Mutating a minibinder against a 4'-phosphopantetheinyl transferase domain

The target is a 4'-phosphopantetheinyl transferase domain-containing protein from Porphyromonadaceae.

Target sequence: MILEHIEGLPLGVALCLSHFPPVPRSERRSVEQRAVELILSELLGESTPRRGYDPLGRPILLDYPDRSLSISHTEGHAAVLLTPSPDGTPGVDIETYRPQLYEVASRYLHPDEWERVLATSPLTELQLRSLLWSAKETAYKVFNPPGASLLSFTAMELRPAELILAYPQGGTQLRLGYQLRPDYLFTYGVHS

Starting binder: GVNPRGDPDDPFMLLYLLAKELARSMSEADFREQMRAEAERLLPDPAEQAEMLEIADEVWAER

Modelled complex:
Amino acid sequence: MILEHIEGLPLGVALCLSHFPPVPRSERRSVEQRAVELILSELLGESTPRRGYDPLGRPILLDYPDRSLSISHTEGHAAVLLTPSPDGTPGVDIETYRPQLYEVASRYLHPDEWERVLATSPLTELQLRSLLWSAKETAYKVFNPPGASLLSFTAMELRPAELILAYPQGGTQLRLGYQLRPDYLFTYGVHS
Amino acid sequence: GVNPRGDPDDPFMLLYLLAKELARSMSEADFREQMRAEAERLLPDPAEQAEMLEIADEVWAER
Repeated sequence: MILEHIEGLPLGVALCLSHFPPVPRSERRSVEQRAVELILSELLGESTPRRGYDPLGRPILLDYPDRSLSISHTEGHAAVLLTPSPDGTPGVDIETYRPQLYEVASRYLHPDEWERVLATSPLTELQLRSLLWSAKETAYKVFNPPGASLLSFTAMELRPAELILAYPQGGTQLRLGYQLRPDYLFTYGVHS
Repeated sequence: GVNPRGDPDDPFMLLYLLAKELARSMSEADFREQMRAEAERLLPDPAEQAEMLEIADEVWAER
């Protein structure tokens, strides 16, 4: 496994990726969990940090109550975002590009949102759908909205490395970082 | 998240995306019943059905 520290985060905030070869489906889950453990050991300086879950199902570090984390993994990639806190709520999402996102678009995209973002974006449609899906998954992790729908969020502004999502029901918004790579993408954010 | 394949016609990927949405919008009992029904409809092999239900359990835990 190869570890990659992502630069440009605020002081005390760390984002680390792990990259690993494809494995048979029966091994995928265990490899992904080992990838997450390796990232946590790197970030915390100890082997096998103890994990639990809060009442909302979010992962927590049992021995680090002053830290908050978000975890995501996909085929060949894992991501961990770690923030000092309790003042910040982190979210991270890592995805491969999935053509199936065309078939489920009504579950995460408003029609007027899609028309507006498509008209103003240089990205391919698959890149843009994948980015908006991932960004809304990240926002879901941050806000845990009532009714639990990705339609709770609306893309307001897309920049080369940054996306603004509105969360009208919560009276706020989230500024997300993102990167589009050839075979995968990731989105991340922290909300205070 | 679990991502079983990148194939555009892969029913595992469709079921995974569906599980993500359903886990947010229904009770655990309704979610498990719905995912069992969808896996039986889309995956003819009982071993694949069982694998999809394990994926659904992970999606529920991480919702």

All structures and binding outcomes here are predictions from modeled interfaces, and none is measured.

Mutant 1. The binder takes F to L at position 12 in helix 1, plus E to K at 51, E to Q at 58 and E to D at 62 in helix 3. The starting binder cannot be placed reliably on the target, so the old residues have no assignable partners. The mutant comes out behind in the prediction. Its placement is also uncertain, and no contact explains the loss.

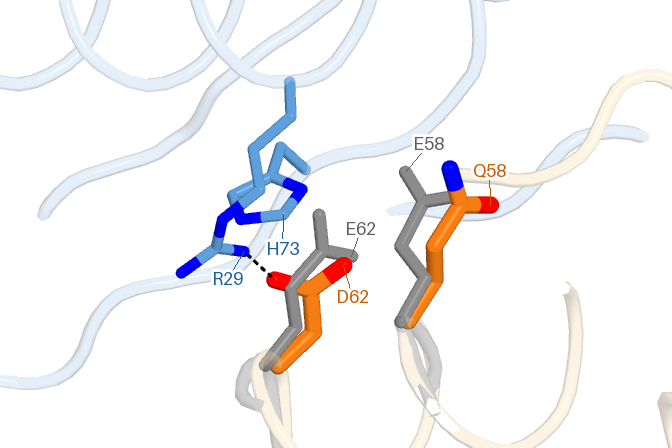
Binder mutations E to D at 62 and E to Q at 58 with target R29 and H73, the old binder overlaid on the new pose, showing old side chains in gray, new ones in orange and target residues in blue. In every panel, a dashed line is a polar contact in that particular model; some don't hold up in repeat predictions, and the text doesn't count them.

Mutant 2. Binder helix 1 receives E to Y at position 21, replacing an acid with no established partner. Predicted affinity is essentially unchanged, and the starting binder remains the parent sequence. Y21 does rest against target R107, as aromatic rings often do with arginine, but that contact apparently brings no net gain.

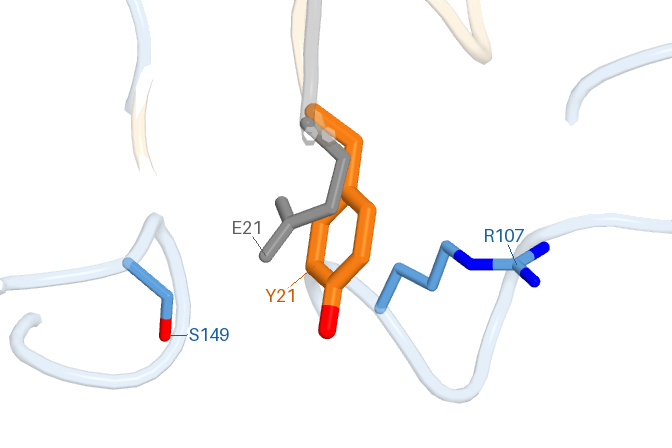
E to Y at binder position 21, with target R107 and S149.

Mutant 3. R to E at position 24 reverses a charge on binder helix 1, where the arginine's contacts are undefined. The predicted effect is negative. With neither version docked convincingly, a preference for positive charge here is only a guess.

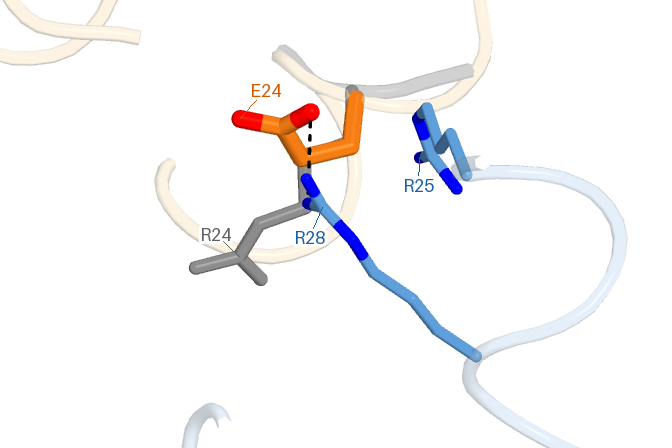
R to E at binder position 24, with target R25 and R28 and the old binder overlaid on the new pose.

Mutant 4. The binder's opening loop takes G to K at position 1 and D to E at 10, while helix 1 takes K to R at 20 and R to Q at 24. None of the old residues has a dependable contact. The set is computed to be unfavorable. The pose stays unresolved, and the cost cannot be traced to any one mutation.

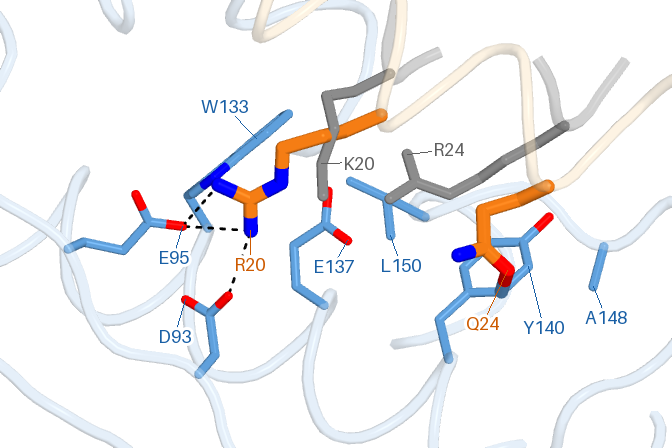
R to Q at binder position 24 and K to R at 20, with target residues including W133, E137 and Y140.

Mutant 5. L to R at position 14 swaps a hydrophobic side chain on binder helix 1, so far without a known partner, for a long, charged one. Predicted affinity falls. Arginine is costly to bury, which could matter, but there is no trustworthy pose to check this against.

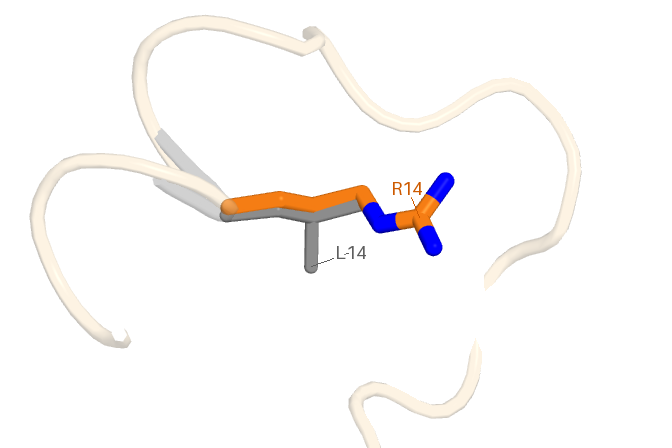
L to R at binder position 14, with the old binder overlaid on the new pose and no target residue near enough to draw.

Mutant 6. D to H at position 7 puts an imidazole in the binder's opening loop, replacing an aspartate of unknown role. This is expected to reduce affinity. Aspartate often steadies turns by hydrogen bonding to the backbone, though the uncertain model cannot say whether that applies here.

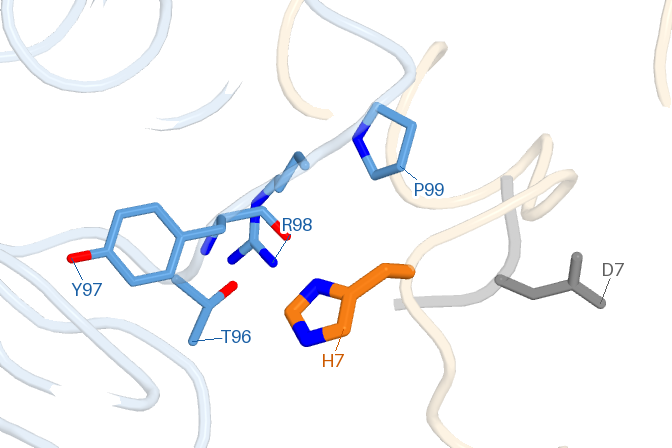
D to H at binder position 7, with target T96, Y97, R98 and P99.

Mutant 7. R to W at position 5 in the binder's loop accompanies E to K at 51, E to S at 54 and I to D at 55 in helix 3, all at sites without defined contacts. The prediction hardly moves, and the parent sequence stays. Since the mutant also lacks a settled pose, this says little about what these positions tolerate in a bound complex.

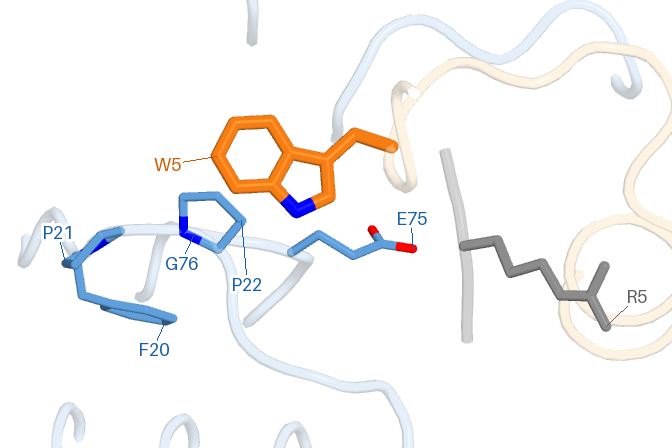
R to W at binder position 5, with target residues including P22 and E75 and the old binder overlaid on the new pose.

Mutant 8. R to L at position 24 trades the binder's arginine, its partners still unknown, for a branched hydrocarbon. The mutation is computed to be unfavorable. No reliable contacts emerge, but removing the charge, like reversing it, scores below keeping it.

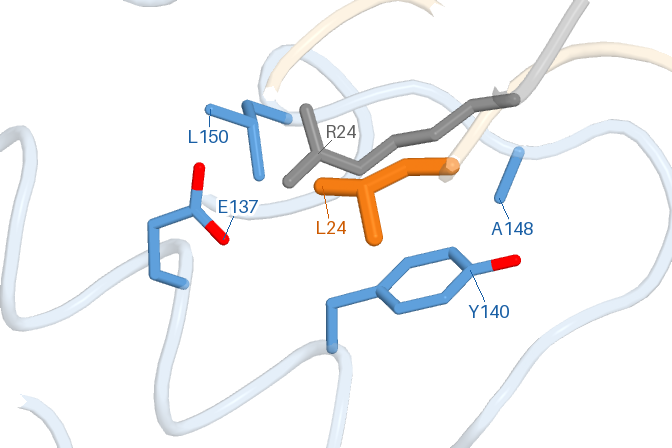
R to L at binder position 24, with target E137, Y140, A148 and L150.

Mutant 9. R to L at position 24 returns, now with P to E at 4 in the binder's opening loop, E to V at 54 in helix 3 and R to Q at 63 at the C terminus. The parent offers no firm contacts for any of them. Predicted affinity drops, and the placement remains doubtful. L24 is unfavorable alone, so it may account for part of this.

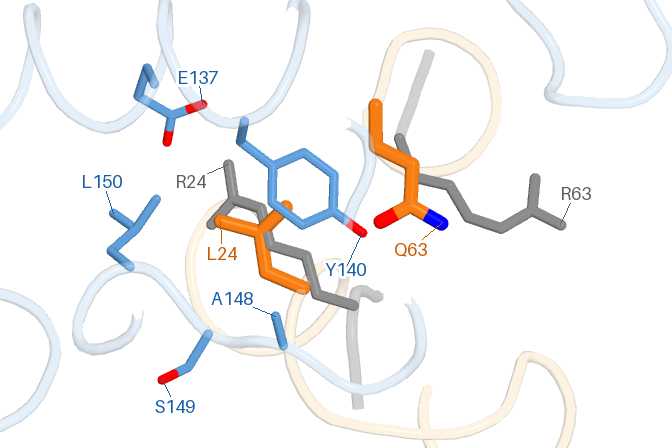
R to L at binder position 24 and R to Q at 63, with target residues including E137, Y140 and S149.

Mutant 10. The binder's loop takes D to V at position 7 and D to E at 10, and helix 1 takes L to F at 18 and R to I at 24. Again the old residues have no dependable partners. This mutant comes out behind in the prediction. Without a credible pose the cause is open, although positions 7 and 24 have each proved sensitive to single mutations.

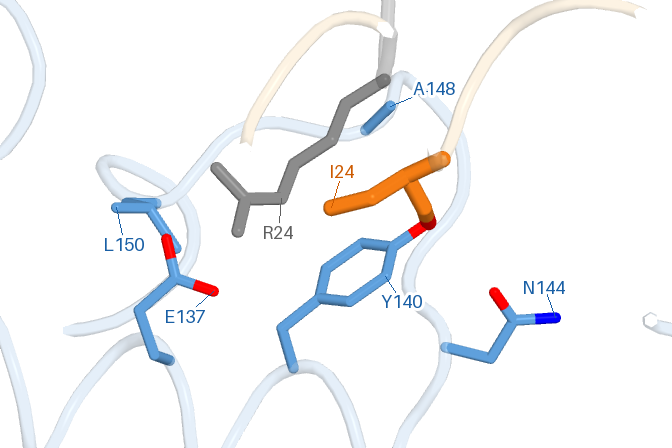
R to I at binder position 24, with target residues including E137, Y140 and L150.

Mutant 11. R to W at position 24 puts a large aromatic ring in place of the binder's arginine, whose surroundings remain undefined. The predicted effect is negative. The binder still finds no convincing site, and bulk seems to be no substitute for what arginine supplies.

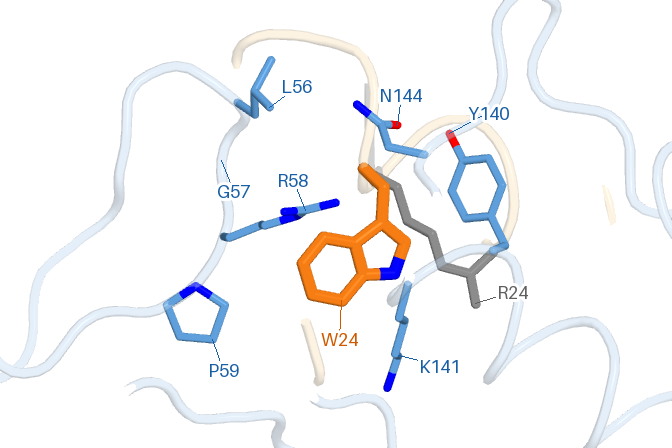
R to W at binder position 24, with target residues including Y140, K141 and N144 and the old binder overlaid on the new pose.

Mutant 12. E to L at position 21 replaces the unplaced glutamate on binder helix 1 with an aliphatic side chain. Predicted affinity rises sharply, and this becomes the parent sequence. The binder now docks with confidence, L21 nestling against target V104, R107, W133 and L150. That patch is largely hydrophobic, and even arginine offers a nonpolar stem. Glutamate would probably pay heavily to shed its water there, while tyrosine, which meets only R107, may be the wrong shape to fit in. Leucine appears to supply both the chemistry and the fit.

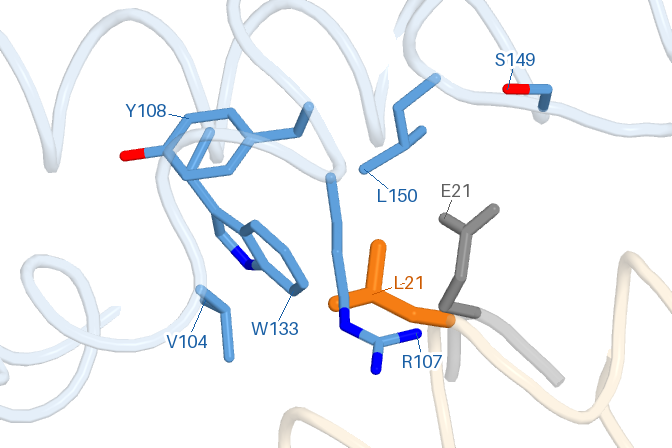
E to L at binder position 21, with target V104, R107, Y108, W133, S149 and L150.

Mutant 13. R to E at position 63 reverses the charge of the binder's last side chain, which only grazes target Y140. The mutant comes out behind in the prediction. E63 makes no lasting contact, while binder Y16 picks up packing against target R98. These small shifts do not explain the loss well, and a longer-range electrostatic cost is one possibility.

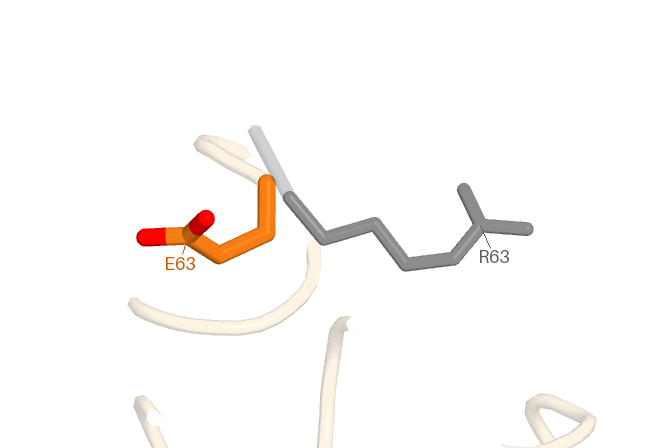
R to E at binder position 63, with no target residue near enough to draw.

Mutant 14. The mutation is R to N at position 24. In the current parent, this binder arginine forms a salt bridge with target E137 and lies against target Y140 and A148. The change is expected to reduce affinity. N24 keeps the packing and adds a hydrogen bond to Y140, but the salt bridge is gone. The likely requirement is a long, positively charged side chain that reaches E137, which none of the replacements tried here provides.

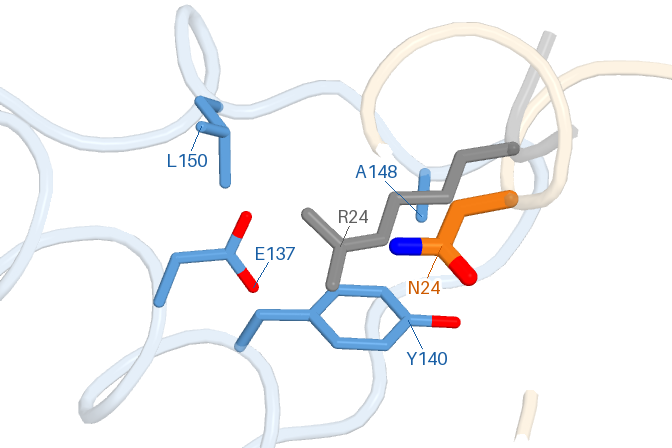
R to N at binder position 24, with target E137, Y140, A148 and L150.

Mutant 15. Binder helix 1 takes F to L at position 12, L to M at 14 and L to W at 22, together with R to E at 63. In the parent, F12 leans on target R25 and L14 on target Q100 and E103, while L22 and R63 just brush target R107 and Y140, respectively. Predicted affinity falls steeply. L12 loses its hold on R25, whereas M14, W22 and E63 keep much the same contacts, and binder E62 gains a hydrogen bond to target H73. The opening loop also loosens: binder V2 leaves target Q127, and binder N3 loses its hydrogen bonds to target P182 and D183. Losing both ring packing and loop anchoring plausibly contributes, but only the mutation at 63 is known to be unfavorable alone.

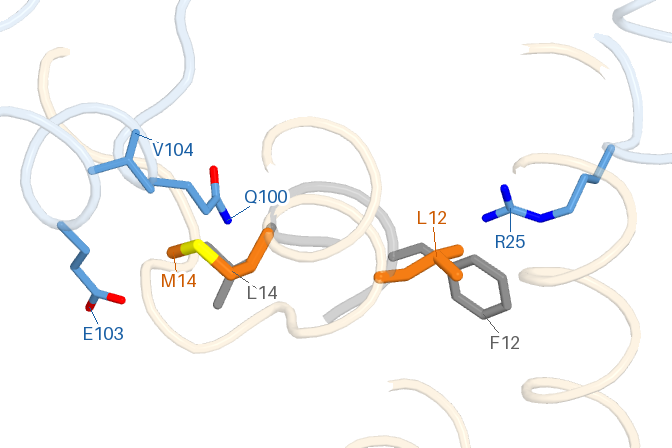
L to M at binder position 14 and F to L at 12, with target R25, Q100, E103 and V104.

Mutant 16. The binder takes V to A at position 2 in the opening loop, L to F at 22 and S to V at 25 in helix 1, and E to N at 58 in helix 3. Beforehand, V2 sits against target Y97 and Q127, L22 and S25 skim target R107 and A148, respectively, and E58 packs and forms a salt bridge with target R29. The combination is computed to be favorable and becomes the parent sequence. A2 keeps the same partners, F22 settles onto R107, V25 meets target S149, and N58 stays against R29 without the salt bridge. Elsewhere, binder N3 and I55 gain packing on target P182 and R25, while binder L18 and R24 lose it on target R107 and A148, respectively. Closer packing may outweigh the lost charge pair, though no single mutation can be credited.

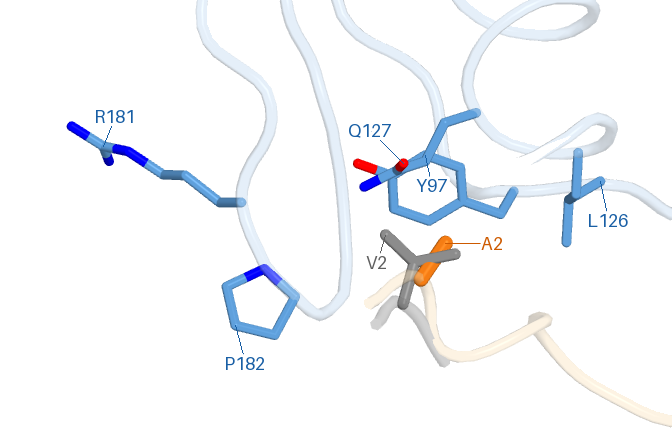
V to A at binder position 2, with target Y97, L126, Q127, R181 and P182.

Mutant 17. F to M at position 22 exchanges the binder ring lying on target R107 for a flexible thioether chain. The predicted effect is neutral, so the parent keeps F22. M22 makes only glancing contact with R107, which suggests that the ring's packing adds little and is unlikely to explain the previous gain by itself.

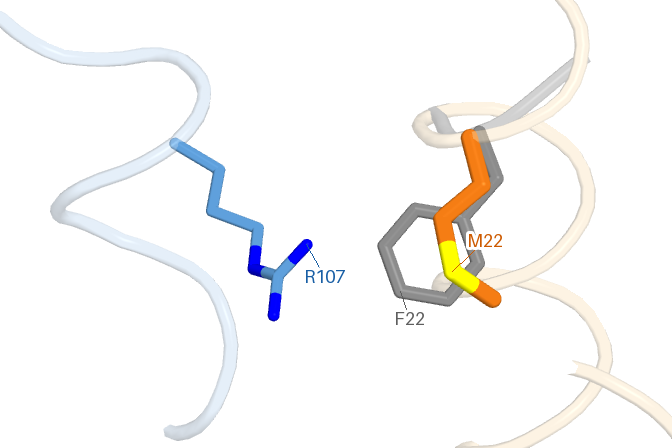
F to M at binder position 22, with target R107.

The best design is mutant 16, which comes out far ahead of the start in the prediction and has a confidently modeled interface. It carries E to L at 21 from mutant 12, along with V to A at 2, L to F at 22, S to V at 25 and E to N at 58.

Final binder: GANPRGDPDDPFMLLYLLAKLFARVMSEADFREQMRAEAERLLPDPAEQAEMLEIADNVWAER

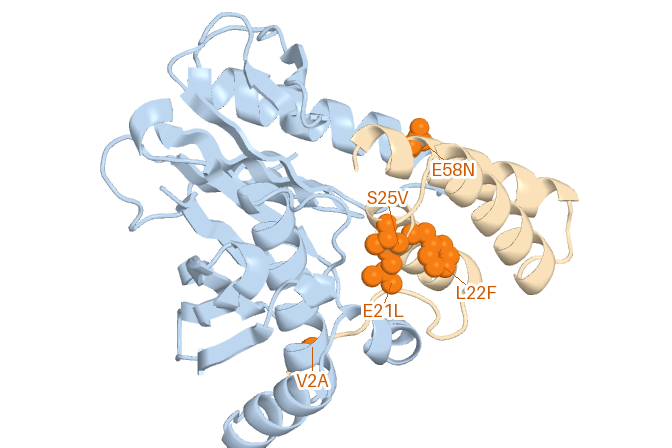
The final complex, with the target in pale blue, the binder in pale orange and side chains that differ from the start as orange spheres.

The predictions favor, above all, leucine at binder position 21, against target V104, R107 and W133; glutamate and tyrosine both do much less well. Binder M13, L14, L17 and L18 extend this nonpolar face over the target's stretch from R98 to V104. Beside it, the modeled interface calls for positive charge, with binder K20 and R24 both pairing with target E137. Position 22 accepts phenylalanine or methionine about equally.

The flanking contacts are less well tested. In the opening loop, binder N3 hydrogen bonds to target P182 and D183, binder R5 pairs with target E75, and the binder backbone bonds to target Y97 and Q100. Binder F12 and I55 pack against target R25, and the binder's acidic E51 and E62 pair with target R25 and R29, respectively. The predictions argue against replacing binder R24 or placing glutamate at 21 or 63 and, more tentatively, against arginine at 14, histidine at 7, or combinations that pull F12 and the opening loop off the target.